Substitutions in a helical minibinder against a cAMP-binding domain protein

The surface covered by the binder was a long, largely hydrophobic stretch of helix, bordered by loops and strands bearing several arginines. It belonged to a cAMP-binding domain-containing protein from Gammaproteobacteria, and the binder was a 78-residue minibinder with two helices. All structures and binding changes here were computed, with nothing measured at the bench.

Target sequence: MDIRVTVHPHQTFISECDPFNGLAQEILEFLEAGASVLAFKRGQLVYDSESTSAGFYLVMSGQVKQSIFSADGAERVIRIISRGGAFGASTLFTEQPARVTTYAMLDGEALVLRRALIRKAVQTWPEFADRMLRHMSVKLYGLVGDLETCCLKSATQRVASYLAGIAADKSPHELVIEVTLPAPKSVVASTLDLTPETFSRELHRLSANGLIQVSRNRVAIHDLDRLRCLDCRG

Starting binder: DDDDDDDDDEKKKRRRKLNKILKKLLKKLARLVKLFRKIMKNPDSDDSDDKYEKGMDKFAQLQQELEIELAKRKSSRR

Here is the predicted structure of the unmutated complex.
């Protein structure tokens, strides 16, 4: 019999994910004990905007998109969430149903931390309450940035800002930074409020100007400072 | 593709209006974050759990407002 406590895969994943990475072990064990797995298939409705969902979701594999549909059925994609990303925090403390609908883009699995579990952890550990607050704050600042992108930036600025943003974790002293697009080009284009054709045209334009080089879903950035300096007036 | 063609004064007017909305939203967000940091410094208060939940409800409402606003301004997809 192994006398060591064996960490289950779900507990390891929870401990690696923002916002839970670095939490005290007793908190992580509490979350793992209450976690469940939701498997989803490409095209599946994972979360309905009209449901009384009461959960915080961590994507372990695959990919989901969150959308708002107008009365005439037009889809507006709000965000794309891949492995390590989370959603559902906004439903944990309100009686209002979520306004987004979540569909699977790729087969995968998510961990589900039910509302009661999260609320108990908040009440029990101030460290956890602070992490949830930080998580919500980051999401809200991100949405403000999305509005700015959608409404105030040209197509060139949207693509340049996007590429610079996903490169932000890289060493600032490297001459060339390679990034991997987190989703197919058509999906990335949608998050930037661009047609796939416009997105491809802007990638070509940036490449022709020597700022980037594109290979499938990888983008080599040759001049990050120049990407960051692009503005709305060109 | 030229779907994002820029027009003269009307675009400038829309940009200014949206910038005001964004500044107001950022100010609301910053105030909520400050309030929460104060609440978290005094976790033993009798009403600290209730204040936290009410504040998180306000965050959730603000998130929904932002999502709706973003959806209104995005082009439709098929």
């Amino acid at each position: 019999m192994d006398i060591r406590v064996t960490v289950h895969p779900h507990q390891t994943f929870i401990s690696e994910c923002d916002p839970f990475n670095g939490l005290a072990q007793e908190i992580l064990e509490f979350l793992e004990a209450g976690a469940s797995v939701l498997a989803f298939k490409r095209g599946q409705l994972v979360y309905d905007s009209e449901s009384t969902s009461a959960g915080f979701y961590l994507v372990m594999s695959g990919q989901v998109k969150q959308s708002i549909f107008s009365a005439d059925g037009a889809e507006r994609v709000i965000r794309i969430i891949s492995r390590g990303g989370a959603f559902g925090a906004s439903t944990l403390f309100t009686e209002q149903p979520a306004r987004v609908t979540t569909y699977a883009m790729l087969d995968g699995e998510a961990l589900v931390l039910r509302r009661a579990l999260i609320r108990k952890a908040v009440q029990t550990w101030p460290e956890f309450a602070d992490r949830m607050l930080r998580h919500m704050s980051v999401k809200l600042y991100g949405l403000v940035g999305d509005l700015e992108t959608c409404c105030l930036k040209s197509a060139t600025q949207r693509v340049a800002s996007y590429l610079a943003g996903i490169a932000a974790d890289k060493s600032p002293h490297e001459l060339v930074i390679e990034v991997t697009l987190p989703a197919p080009k058509s999906v990335v284009a949608s998050t930037l409020d661009l047609t796939p054709e416009t997105f491809s045209r802007e990638l070509h334009r940036l490449s022709a100007n020597g700022l980037i080089q594109v290979s499938r879903n990888r983008v080599a950035i040759h001049d990050l400072d120049r990407l960051r300096c692009l503005d709305c007036r060109g | 593709d030229d779907d994002d063609d820029d027009d003269d004064d009307e675009k400038k007017k829309r940009r200014r209006k949206l910038n005001k909305i964004l500044k107001k939203l950022l100010k609301k967000l910053a105030r909520l974050v400050k309030l929460f940091r104060k609440i978290m410094k005094n976790p033993d208060s009798d009403d600290s759990d209730d204040k936290y939940e009410k504040g998180m409800d306000k965050f959730a409402q603000l998130q929904q407002e932002l999502e709706i606003e973003l959806a209104k301004r995005k082009s439709s997809r098929r």

Each design was made from, and compared with, the best so far, called the template. Binder residues go by position, while names such as L140 always mean target residues.

1. As a result of E to M at position 53, G to L at 55, Q to E at 63 and L to M at 66, predicted affinity was gained. In the second helix, methionine 53 traded a salt bridge with R119 for wider contact with F93, R119, V122 and Q123, and leucine 55 reached L133 where glycine had no steady partner. Position 63 lost S90, while 66 kept L140, L143 and V144. Extra hydrophobic burial plausibly helped, though no substitution was isolated. This became the template.

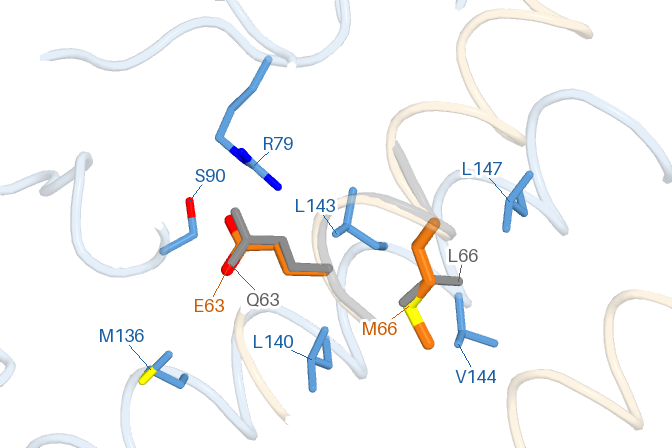
Q to E at 63 and L to M at 66 near S90, L140, L143 and V144, with old side chains gray, new ones orange and target residues blue. In every panel, a dashed line is a polar contact in that particular model; the text follows the consensus of the predictions, so the two can differ.

2. E to Q at position 63 with K to R at 74 left predicted binding about unchanged. Glutamine regained S90, and arginine, near the binder's tail, added hydrogen bonds to the V77 and T191 backbones. The charge at 63 therefore seemed unimportant to the previous gain. The template stayed.

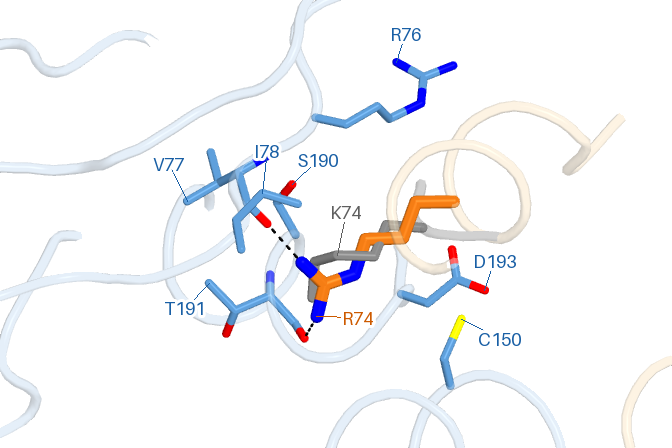
K to R at 74 among R76, V77, C150 and T191.

3. If tested, D to K at position 57, M to V at 66 and A to E at 71 should come out about level with the template. Lysine lost the hydrogen bond to T94, and the shorter valine lost L140. Glutamate 71 formed a salt bridge with R99, while the one between position 67 and R79 disappeared. Gains and losses may have cancelled, and nothing was carried forward.

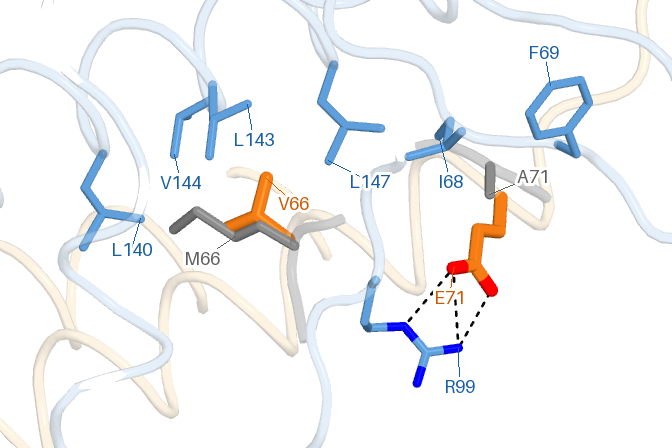
M to V at 66 and A to E at 71, with I68, R99, L140, L143 and V144.

4. With M to K at position 40, D to L at 49, M to L at 56 and K to R at 74, much predicted affinity was lost. Lysine 40, in the first helix, gave up methionine's contact with D130, and leucine 56 kept F93 and M136 but lost V122, A129 and L133. Leucine 49 added V122, arginine 74 turned toward D193, and the binder shifted on the target. Arginine 74 had been tolerated in design 2, so suspicion fell on the other substitutions or the combination.

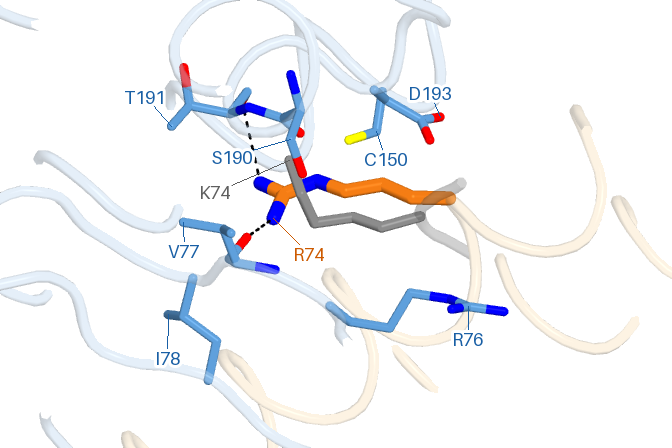
K to R at 74, with R76, V77, C150 and D193.

5. L to A at position 25, E to F at 63 and Q to A at 64 weakened predicted binding. Alanine 25 lost a marginal touch on L147, and alanine 64 lost the hydrogen bond to the P97 backbone. Phenylalanine 63 reached beyond L140 to R79, S90, K139 and L143, but a large nonpolar ring may have suited those partly charged surroundings poorly.

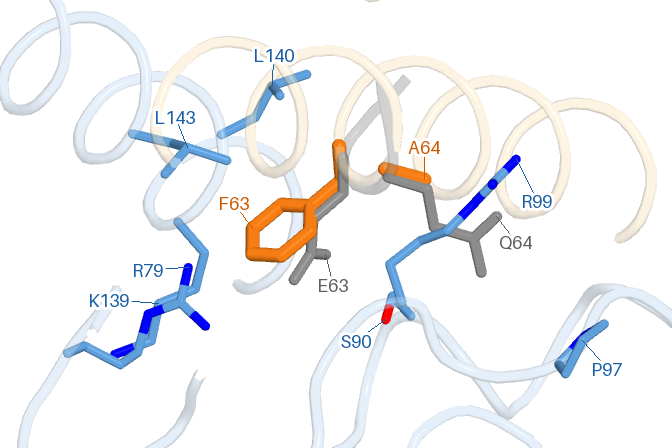
E to F at 63 and Q to A at 64, with R79, S90, P97, R99, K139 and L140.

6. A design with M to Y at position 53, L to P at 70, R to Q at 73 and R to P at 77 would be expected to fall far behind the template. It could not be placed reliably on the target, so its contacts were unknown. Leucine 70 had nestled among I78, D146, L147 and C150. Proline there would remove that side chain and probably disrupt the helix, making it the likeliest culprit, though an unproven one.

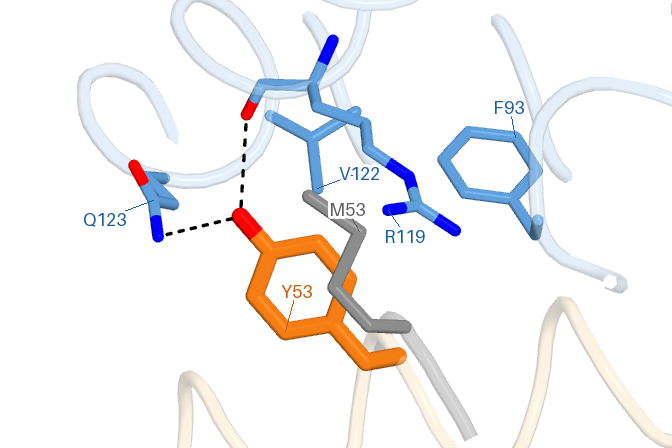
M to Y at 53, with F93, R119, V122 and Q123.

7. Following L to F at position 22, F to L at 59, A to V at 60 and A to W at 71, predicted affinity dropped sharply. Phenylalanine 59 had spanned L133, M136, S137 and L140, whereas leucine reached only M136. The enlarged side chains at 22, 60 and 71 picked up V144, F93 and S70 respectively, yet positions 26 and 29 lost their hold on the long target helix. Bulk at the edges apparently could not replace a well-filled center.

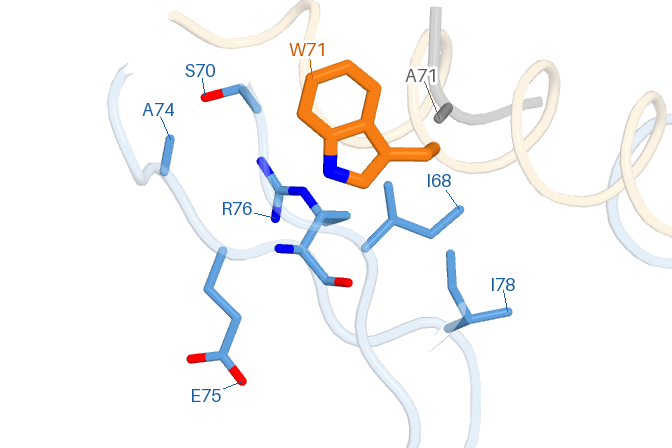
A to W at 71 beside I68, S70 and R76.

8. F to Y at position 36 with Y to A at 52 strengthened predicted binding. Tyrosine 36 kept the ring's contacts with D130, L133 and R134 and added hydrogen bonds to both the side chain and backbone of D130, a good use of a hydroxyl at the rim of a hydrophobic patch. Alanine 52 only grazed A129 and L133, and position 43 now reached P126. Either the new bonds or relief of crowding could have helped. This became the template.

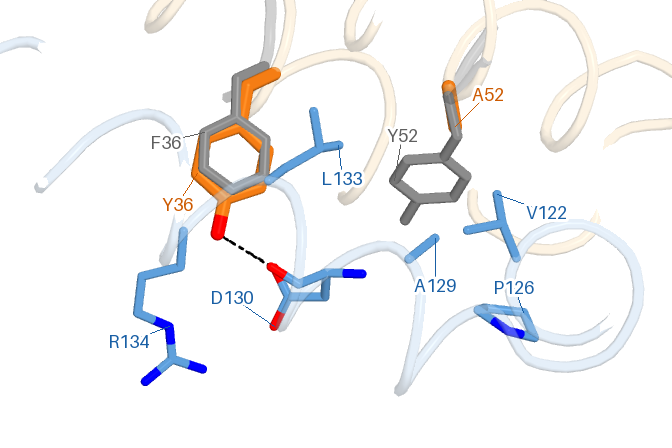
F to Y at 36 and Y to A at 52 around P126, A129, D130, L133 and R134.

9. In a test, D to S at position 57, Q to E at 61 and E to Q at 67 should roughly match the template. Serine exchanged a hydrogen bond to T94 for one to the F93 backbone, and position 61 still only brushed T94. Glutamine 67 retained L143 without the R79 salt bridge, which looked dispensable, as in design 3. The template stayed.

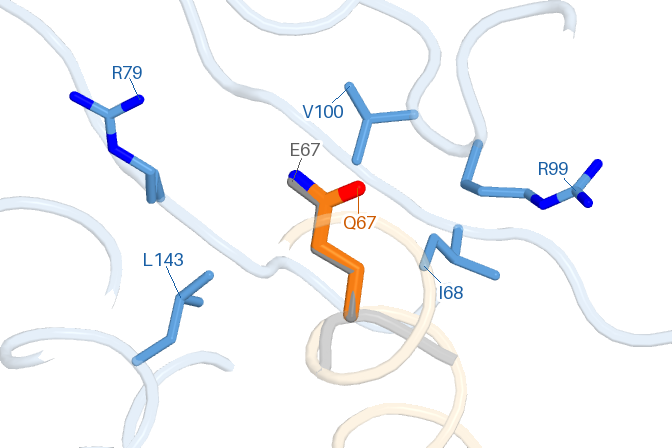
E to Q at 67, with R79, V100 and L143.

10. Through L to Q at position 26, D to L at 49 and R to M at 73, predicted affinity rose. Glutamine kept V144 and added a hydrogen bond to E148. Leucine 49 lay against Q123 and P126, where aspartate had made only glancing contact nearby. Methionine 73 covered L147, C150 and C151, whereas arginine had met only C151. Each suited its surroundings, so the credit could not be divided. This became the template, and leucine 49 now seemed an unlikely cause of the loss in design 4.

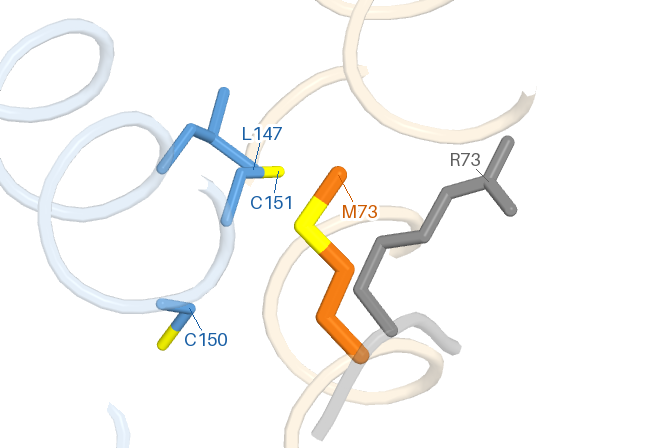
R to M at 73 against L147, C150 and C151.

11. L to I at position 22, D to E at 44 and Q to A at 64 made little difference to predicted binding. Isoleucine kept L147 and E148 and added C151, while loop position 44 remained at the fringe of P126. Alanine 64 again lost its bond to P97, suggesting that design 5 had suffered more from position 63 or 25. The template stayed.

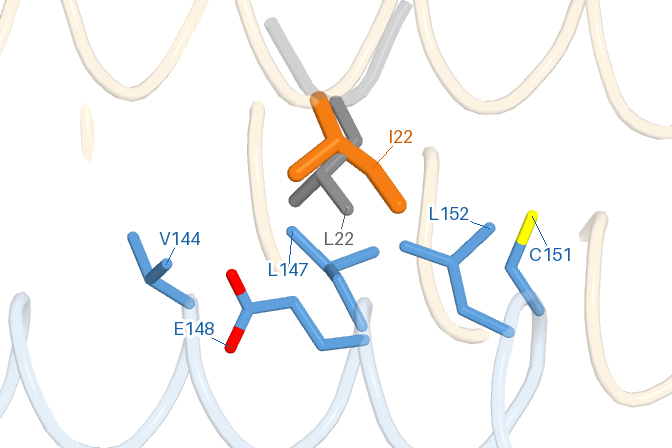
L to I at 22 near L147, E148 and C151.

12. If tested, L to F at position 29 with Q to S at 61 should trail the template. Phenylalanine added S137 to leucine's L140 and Y141, but first-helix positions 19, 33 and 36 lost L152, Y141 and R134 respectively. Since position 61 hardly met the target either way, the ring probably nudged the first helix out of place.

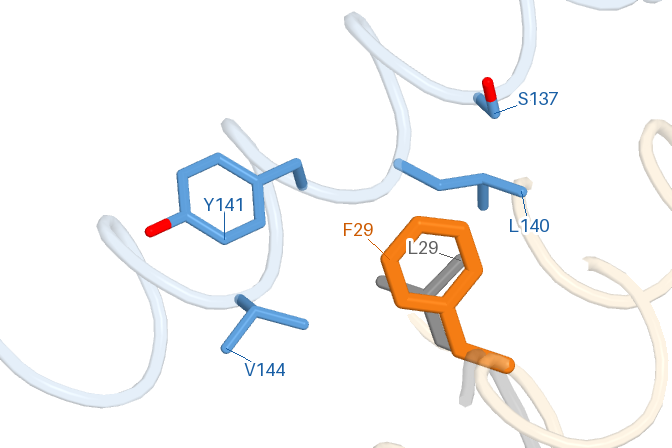
L to F at 29 beside S137, L140 and Y141.

13. As a result of Y to L at position 36, M to A at 56, L to D at 62 and I to K at 68, predicted affinity fell steeply. No trustworthy binding arrangement emerged. The substitutions removed the hydroxyl bonded to D130, cut back the methionine lying between F93 and L133, put an acid where leucine had met L140, and put a positive charge near R99. Any of these could have contributed.

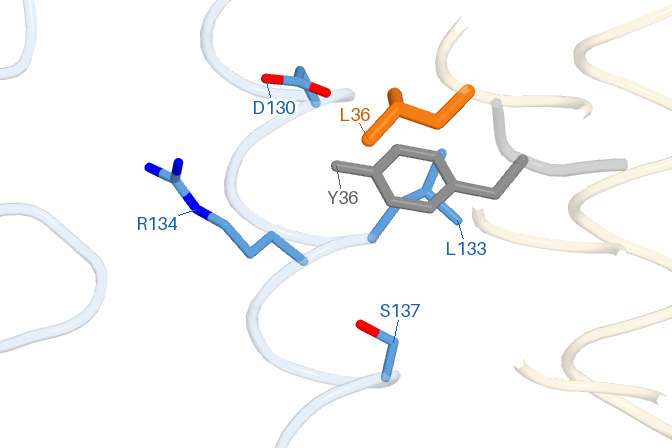
Y to L at 36, laid onto the template's pose, with D130, L133 and R134.

14. A to E at position 60, L to M at 62, L to V at 70 and R to P at 78 weakened modelled binding. Glutamate 60 hydrogen-bonded to the backbones of L92, F93 and T94, but burying a charge where alanine had sat may have cost more than those bonds returned. Valine 70 lost D146 and C150, another possible cause. Position 62 kept L140, and 78 had no steady partner before or after.

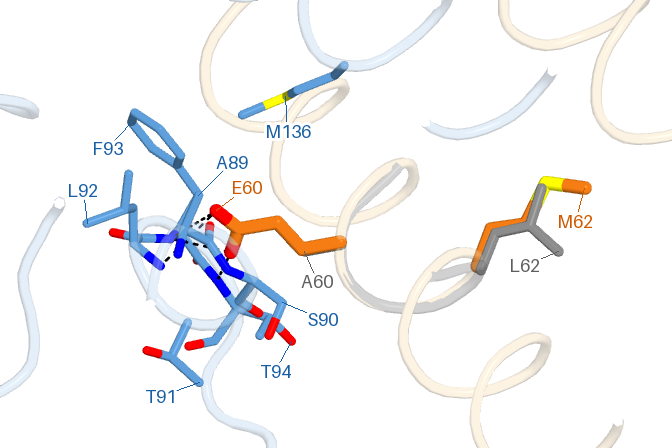
A to E at 60 and L to M at 62, with S90, L92, F93, T94 and M136.

15. M to L at position 56 with I to L at 68 should, if tested, finish about even with the template. Leucine 56 kept F93, V122, M132, L133 and M136, losing only A129, and position 68 still lay against R99. The template stayed. Leucine could evidently fill this pocket, which left lysine 40, alone or in combination, as the main suspect in design 4.

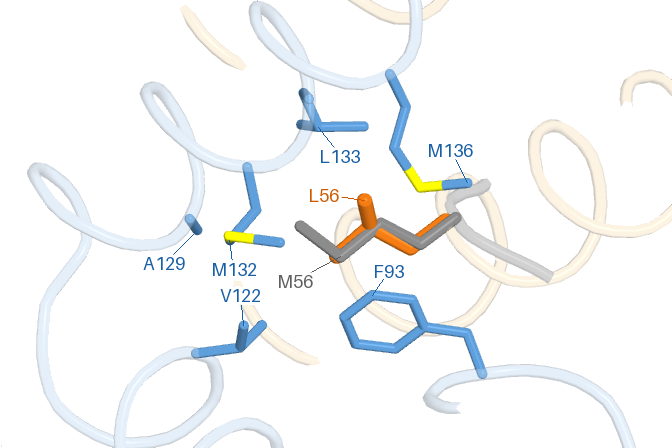
M to L at 56 among F93, V122, A129, M132, L133 and M136.

16. With R to F at position 15 and M to E at 56, a great deal of predicted affinity was lost. Phenylalanine replaced a hydrogen bond to the C151 backbone with contacts to L147, C151 and L152. Glutamate 56 retained only M136 from methionine's pocket, and the binder shifted. A carboxylate is costly to bury among nonpolar side chains, so this was the likelier cause, although it was not isolated.

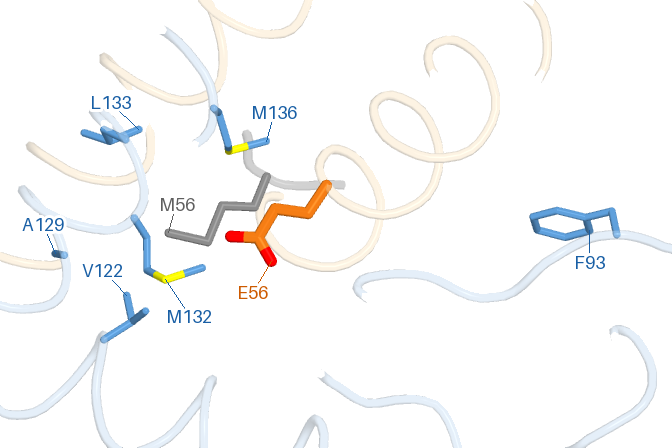
M to E at 56 among F93, V122, A129, M132, L133 and M136.

17. F to V at position 59, Q to F at 64 and E to V at 67 weakened predicted binding. Valine 59 lost L133 and S137. Phenylalanine 64 traded the P97 hydrogen bond for contact with S90, T94 and Q96, and valine 67 gave up the R79 salt bridge while meeting R99. Both polar interactions had been spared before, so shrinking position 59 looked more responsible, echoing design 7.

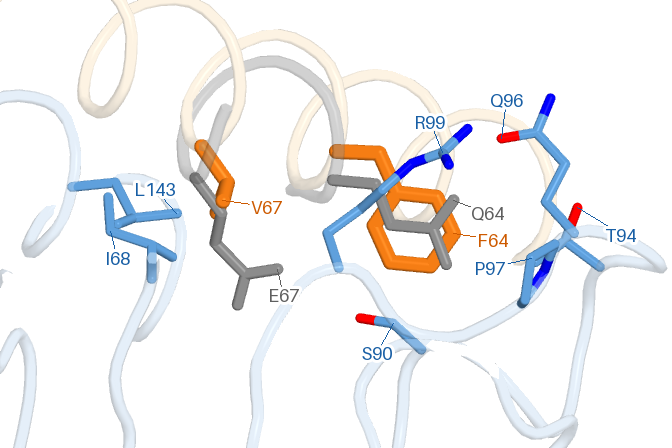
Q to F at 64 and E to V at 67, with S90, T94, Q96, P97, R99 and L143.

The best overall was design 10, which carried the substitutions of designs 1, 8 and 10. Its modelled interface was confident, and it was predicted to bind far better than the starting binder.

Final binder: DDDDDDDDDEKKKRRRKLNKILKKLQKKLARLVKLYRKIMKNPDSDDSLDKAMKLMDKFAQLEQEMEIELAKMKSSRR

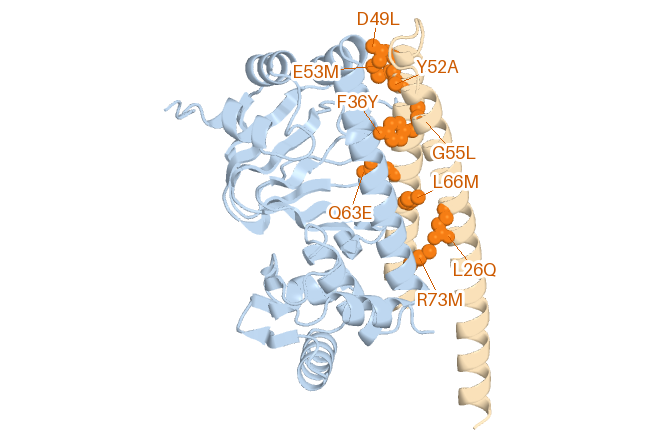
The whole final complex, with the target pale blue, the binder pale orange and side chains that differ from the start as orange spheres.

The predictions favored a hydrophobic strip along the long target helix, from L133 to C151. Its apparent anchors were methionine or leucine at binder position 56, phenylalanine at 59 and leucine at 70. Nonpolar side chains at 49, 53, 55 and 73 extended the strip in the improved designs. At the rim, the predictions favored tyrosine 36 and glutamine 26, bonded to D130 and E148, and alanine at 52, although all arrived with other substitutions. The polar contacts of positions 57, 64 and 67 appeared more negotiable.

The predictions argued against new charges at 40, 56, 60 or 62, smaller side chains at 59 or 70, proline within the second helix, and large rings at 29 or 63, with the caution that none was tried alone. Fit and matching chemistry seemed to matter more to this target than simply touching more residues.